# Mutating a minibinder against thioredoxin

The target was thioredoxin: MADNVIIITQDELDEVRSNNPKLVVDCWADWCGPCRLLTPILEKLAQDYAGRITFAKMNVDENQEAAQRFRIMAIPTILVFKDGKVVDQLIGLMPREDIEEVLRKHF

The starting binder was: DPNLKITDEETEALLSYMREKWIPFAKKHGAGKYFSFMPAIVKELRPRVRKAGISDEDLDYVISLFQERMKKLADAAQ

The two are predicted to dock like this:
């Protein structure tokens, strides 16, 4: 079954943020234990917000230019894009309700 | 966190070790190589702390603290 969370690279990011007015990007890496705990939370959110908000994952070890560009120094980090621009970021593992509060603030 | 078994002394020792490794690495390769450093230091530390009885979850906590300190230092340098 296809995931509702798309996997993107830094080369795809500019196109994806341009084509998706409401975009949430989970920045993660294999060495990050808490990143694995955030994944099922975002999968459920992507399911519940399908057609309204686009959810993506980007591995920062494989996409270090983007990590530098967006000044990501701690993971997990969720970047919130509205109309192609970063409007918020969430750092660290958090419950679904905290993510949804930020989504309500911007979307 | 009441679920963590690692002591404050062990936590600070690991944070200090990671910082002592980071400083010369960053001077040689540039701070932009942070995501090359992190997987390397975690790969080094995980088997060593397991042997010392420190769980993967306890090390994950220390790694998260290190990241927070590095983020604060990077923000302060702007």
């Amino acid at each position: 079954m296809a995931d509702n969370v798309i996997i993107i690279t830094q080369d795809e990011l500019d196109e994806v943020r341009s084509n998706n007015p409401k975009l949430v990007v989970d920045c993660w890496a294999d060495w990050c234990g808490p990143c694995r705990l955030l994944t099922p939370i975002l999968e459920k959110l992507a399911q519940d917000y399908a057609g309204r908000i686009t959810f993506a994952k980007m591995n920062v070890d494989e996409n270090q230019e983007a990590a530098q560009r967006f000044r990501i120094m701690a993971i997990p980090t969720i970047l919130v894009f509205k109309d192609g621009k970063v409007v918020d970021q969430l750092i660290g593992l958090m419950p679904r309700e905290d993510i949804e509060e930020v989504l309500r603030k911007h979307f | 966190d009441p679920n963590l078994k690692i002591t404050d002394e062990e936590t600070e020792a690991l944070l200090s070790y990671m910082r002592e490794k980071w400083i010369p690495f960053a001077k040689k390769h540039g701070a932009g190589k942070y995501f090359s450093f992190m997987p390397a230091i975690v790969k080094e530390l995980r088997p060593r702390v397991r042997k010392a009885g420190i769980s993967d979850e306890d090390l994950d906590y220390v790694i998260s603290l290190f990241q927070e300190r590095m983020k604060k230092l990077a923000d302060a340098a702007q």

All structures and effects on binding described here came from computational prediction, not from laboratory measurement.

## V42A + D60E

The first mutant shortened binder V42, which rested against target W31, and lengthened binder D60, which lay against target P34. The predicted result was a regression from the starting design. No reliable binding pose emerged. Alanine may have covered the tryptophan less well, but the two mutations could not be separated.

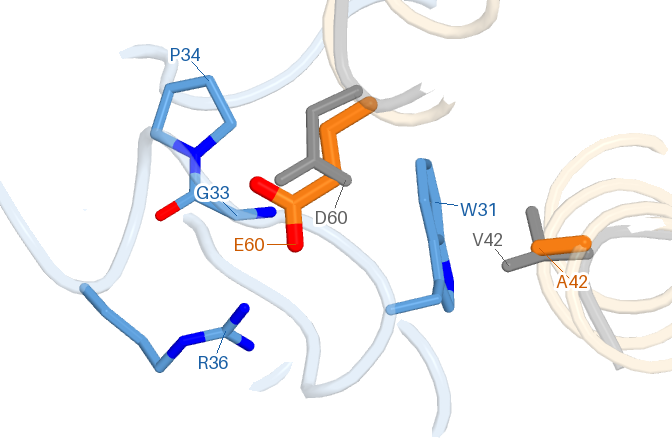
V42A + D60E overlaid on the earlier pose, with old side chains in gray, new ones in orange, and target W31, G33, P34 and R36 in blue. In every panel, a dashed line is a polar contact in that particular model; the text counts only contacts that most of the models share.

## R46K + D60K

Again from the starting design, lysines replaced binder R46, which grazed target W31, and D60, next to target P34. R46K + D60K was expected to weaken binding. The binder could not be placed with confidence, though I suspected the charge reversal at position 60, near the positively charged target R36.

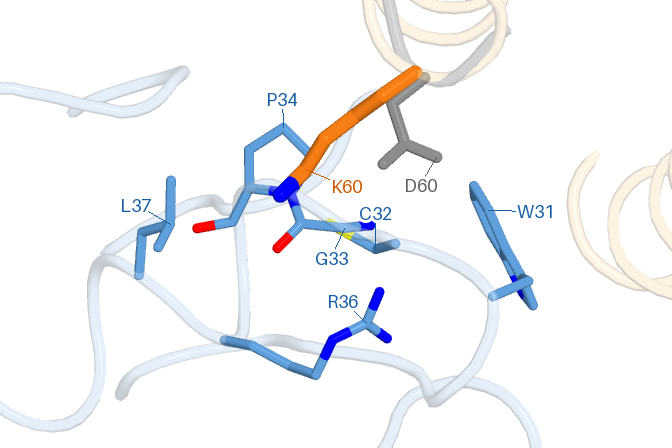
D60K overlaid on the earlier pose, with target W31, C32, G33, P34, R36 and L37.

## P24A + G32E

Binder P24, in helix 1, had no consistent target contact, while G32, in a loop, made a backbone hydrogen bond to target Q68. Honestly, this mutant looked like an improvement in the prediction, and both mutations were carried forward. E32 kept the bond, A24 gained no partner, and binder F35 lost contact with target I75, so the contacts did not explain the gain. Removing a proline may have steadied the helix.

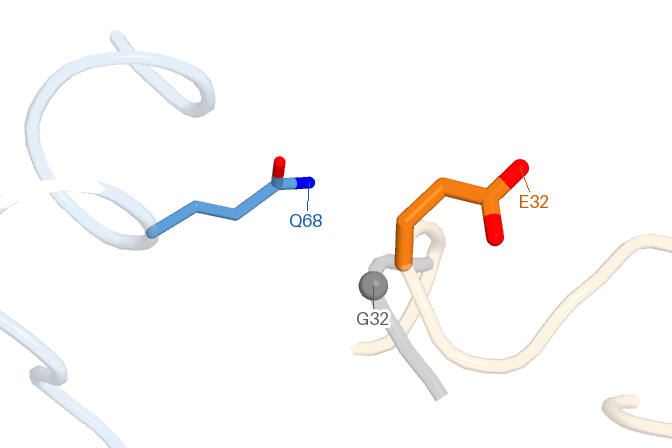
G32E with target Q68.

## E32M + V42F

Methionine replaced binder E32, whose backbone bonded to target Q68, and phenylalanine replaced V42, on helix 2 against target W31. The computed verdict was a large regression from the best design so far, with no dependable pose. Perhaps the ring crowded the tryptophan; valine could simply be a better size than either phenylalanine or alanine.

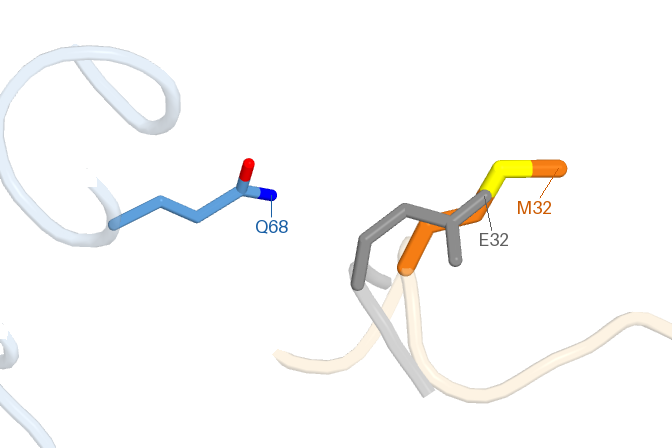
E32M overlaid on the earlier pose, with target Q68.

## S36A + A74I

This mutant changed binder S36, hydrogen-bonded to target Q64, and binder A74, which only brushed target M73. It was expected to weaken binding. I74 did settle against the methionine, but A36 had no hydroxyl and scarcely reached the glutamine. The added nonpolar contact apparently did not repay the lost bond.

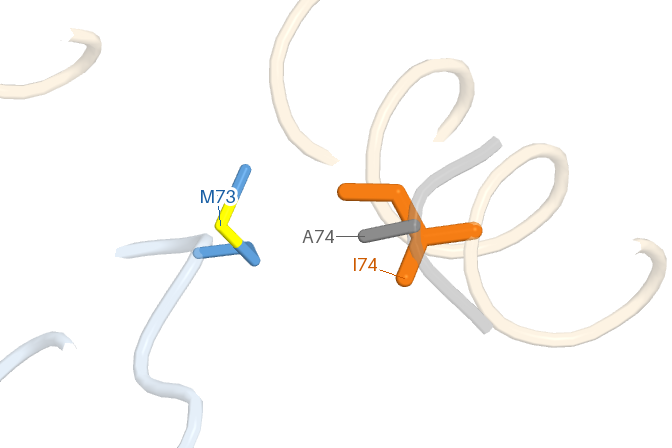
Binder A74I with target M73.

## D60E + Q67L

Both mutations fell in binder helix 3, where D60 touched target P34, and Q67 lay against target W31 and A74 while hydrogen-bonding to the backbone of target I75. Frankly, the modelled mutant looked like a long step backward. Without a trustworthy pose, I could only guess that branched leucine fitted poorly where slender glutamine had been.

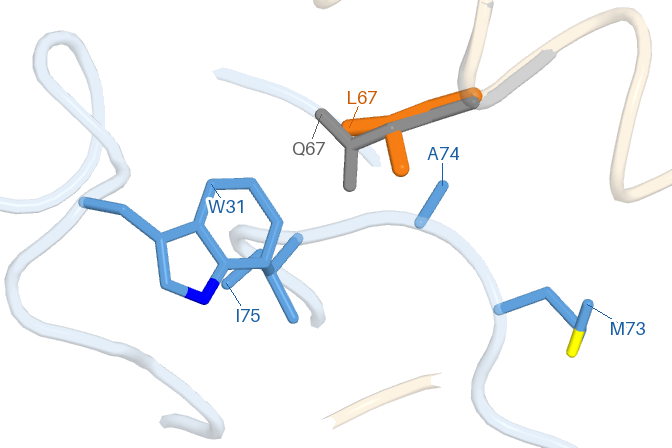
Q67L overlaid on the earlier pose, with target W31, M73, A74 and I75.

## S36P + K71E

Proline replaced binder S36, the partner of target Q64, and glutamate replaced binder K71, which lay across target M73 and I91. The prediction was a severe regression, with the binder's placement uncertain. Proline removes the hydroxyl and can distort a helix, while glutamate offers less hydrocarbon than lysine, so either might have been responsible.

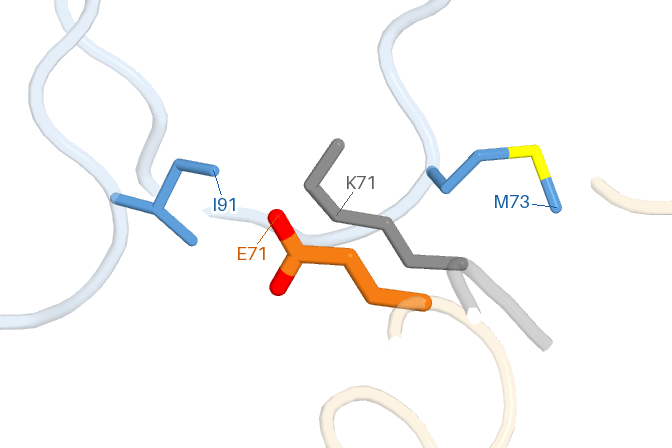
K71E with target M73 and I91.

## Y34F + P39K

In binder helix 2, Y34 rested on target M73 and hydrogen-bonded to its backbone, while P39 touched target W31. Y34F + P39K was expected to improve binding greatly, and became the best design so far.

F34 kept the methionine contact without the hydrogen bond, and K39 reached both target W31 and D61. Binder F35 regained target I75 and let go of target Q64. Lysine plausibly suited the spot by laying its hydrocarbon stem on the indole with its charge near an aspartate, though losing the proline or the tyrosine hydroxyl may have mattered as much.

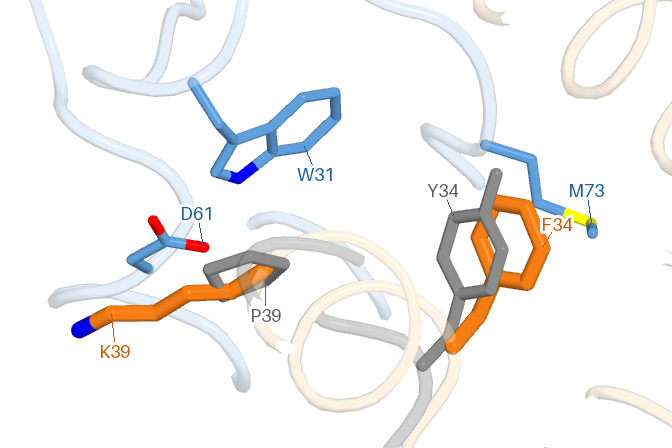
Y34F + P39K with target W31, D61 and M73.

## F34L + Q78Y

Leucine replaced binder F34, on target M73, and tyrosine replaced the binder's terminal Q78, which skimmed target R71. This one looked like a big step backward in the model and gave no convincing pose. Methionine often packs well against aromatic rings, so losing the ring at position 34 was a plausible cause.

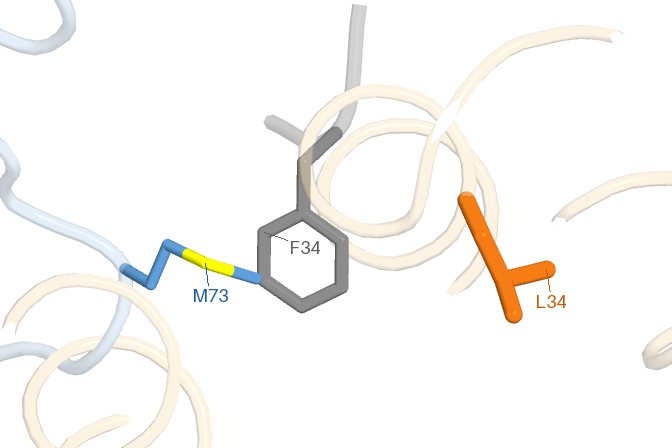
F34L overlaid on the earlier pose, with target M73.

## Q67M + E68L

Binder Q67 touched target W31 and A74 and bonded to the target I75 backbone, whereas its neighbour E68 had no lasting contact. The computed result for Q67M + E68L was an improvement on the best design so far, and both were kept.

M67 nestled against all three of those target residues, and L68 lightly touched target A74 and I91. The hydrogen bond thus seemed dispensable. Flexible, unbranched methionine may have fitted this nonpolar patch better than leucine had at position 67, although each came with a different second mutation.

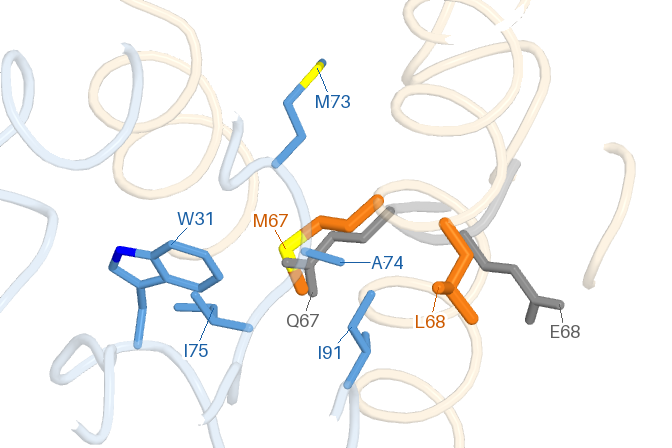
Q67M + E68L with target W31, M73, A74, I75 and I91.

## M38T + M70V

Two binder methionines were shortened: M38, against target W31, and M70, at the fringe of target M73. The pair was expected to weaken binding sharply, and the pose was unresolved. Both replacements are β-branched and less comfortable in helices, so reach and helix stability could both have suffered.

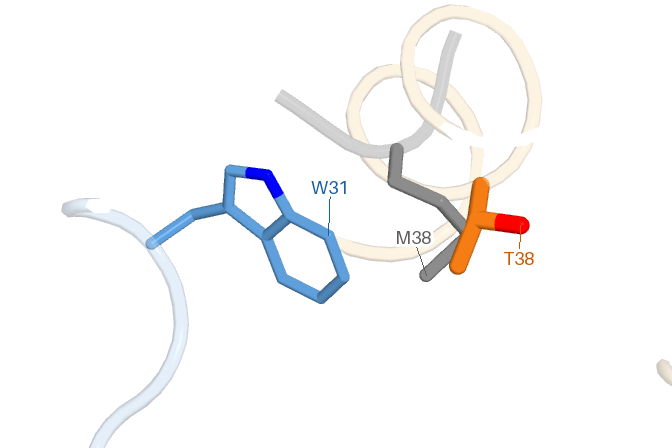
M38T with target W31.

## F35I + D60L

Isoleucine replaced binder F35, which sat among target W31, V60, A67, I72, M73 and I75, and leucine replaced D60, beside target P34. Honestly, the prediction looked like a major setback. No credible pose remained, probably because isoleucine could not fill the ring's hydrophobic pocket, though D60L may have contributed.

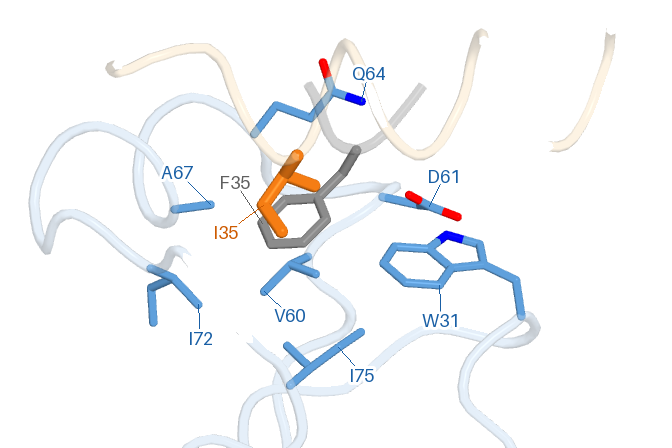
F35I with target W31, V60, D61, Q64, A67, I72 and I75.

## K39Y + D60E

In the best design so far, binder K39 lay against target W31, and D60 against target P34. Changing them to tyrosine and glutamate gave a large predicted regression.

Y39 contacted target D61 in place of the tryptophan, while E60 touched target W31 and formed a salt bridge with target R36. Binder I63 and K71 picked up target W31 and M73 respectively, but E32 lost its bond to target Q68. I read this as a shift in the binder's seating that the new contacts failed to offset.

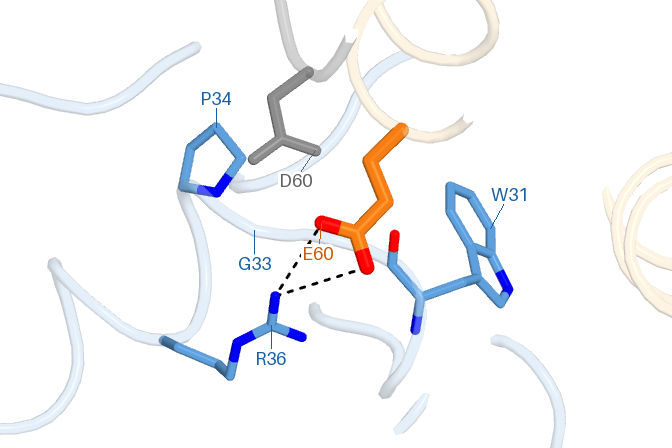
D60E with target W31, G33, P34 and R36.

## E32N + L68F

Asparagine replaced binder E32, backbone-bonded to target Q68, and phenylalanine replaced binder L68, which grazed target A74 and I91. This was expected to leave binding about as it was, and neither mutation was kept. N32 only brushed target Q64 and Q68, and F68 just reached target A74, suggesting that both positions had some tolerance.

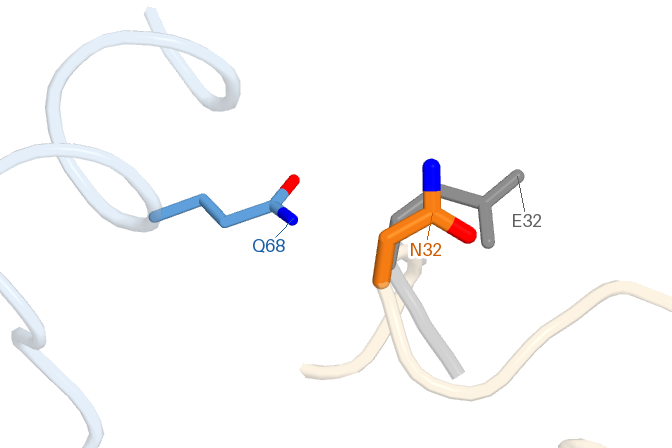
E32N with target Q68.

## F35Y + Q78I

This mutant added a hydroxyl to binder F35, in its hydrophobic pocket, and put isoleucine at Q78, by then hydrogen-bonded to target R71. In the model, it looked like a long step backward.

Y35 hydrogen-bonded to the backbone of target I72 and M73 and touched target Q64, but lost target I75. I78 leaned on the arginine without bonding to it. Burying a hydroxyl may have cost more than its bonds returned, though the lost terminal bond could also have counted.

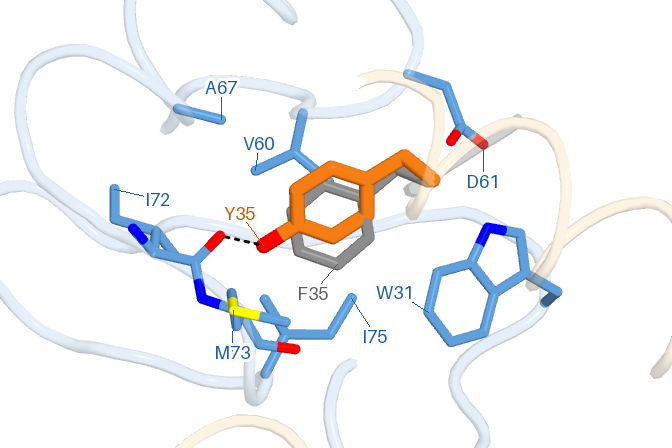
F35Y with target W31, V60, D61, A67, I72, M73 and I75.

## K39L + L68A

Leucine replaced binder K39, on target W31, and alanine replaced binder L68, at the edge of target A74 and I91. The computed outcome was a steep regression from the best design so far, with no secure pose. Leucine, like tyrosine, lacks lysine's charge and flexible reach, which may have mattered near target D61.

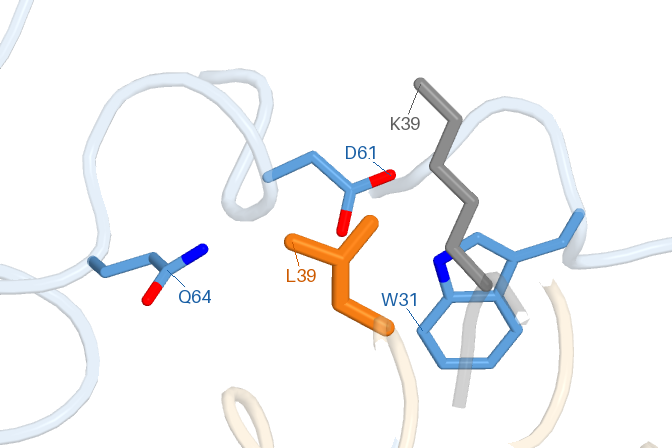
K39L with target W31, D61 and Q64.

## P24A + G32E + Y34F + P39K + Q67M + E68L

The best design overall carried these six mutations, had a confidently modelled interface, and was predicted to bind far better than the starting design.

Its sequence was: DPNLKITDEETEALLSYMREKWIAFAKKHGAEKFFSFMKAIVKELRPRVRKAGISDEDLDYVISLFMLRMKKLADAAQ

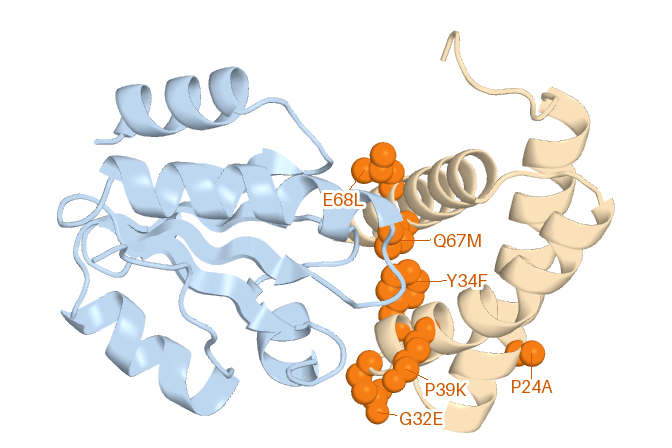
The final complex, with the target in pale blue, the binder in pale orange, and side chains that differ from the start as orange spheres.

Because the mutations came in pairs, preferences at single positions remained inferences. The predictions favored nonpolar packing around target W31 and the target loop from I72 to I75. On the binder, that meant phenylalanine in the pocket at 35, an aromatic ring at 34 against target M73, and a flexible, unbranched side chain such as methionine at 67. Binder M38, V42 and the long, positively charged K39 completed the cover over the tryptophan.

Around this core, the favored design kept hydrogen bonds from binder S36, Q78 and the backbone at 32 to target Q64, R71 and Q68 respectively. It also kept a short aspartate at 60 against target P34, lysine at 71 against target I91, and alanine at 74 against target M73.

The predictions went against mutants that shortened or branched the core side chains, resized V42, added a hydroxyl at 35, or replaced S36 or D60. They appeared to favor a close fit on this nonpolar surface over extra hydrogen bonds or salt bridges.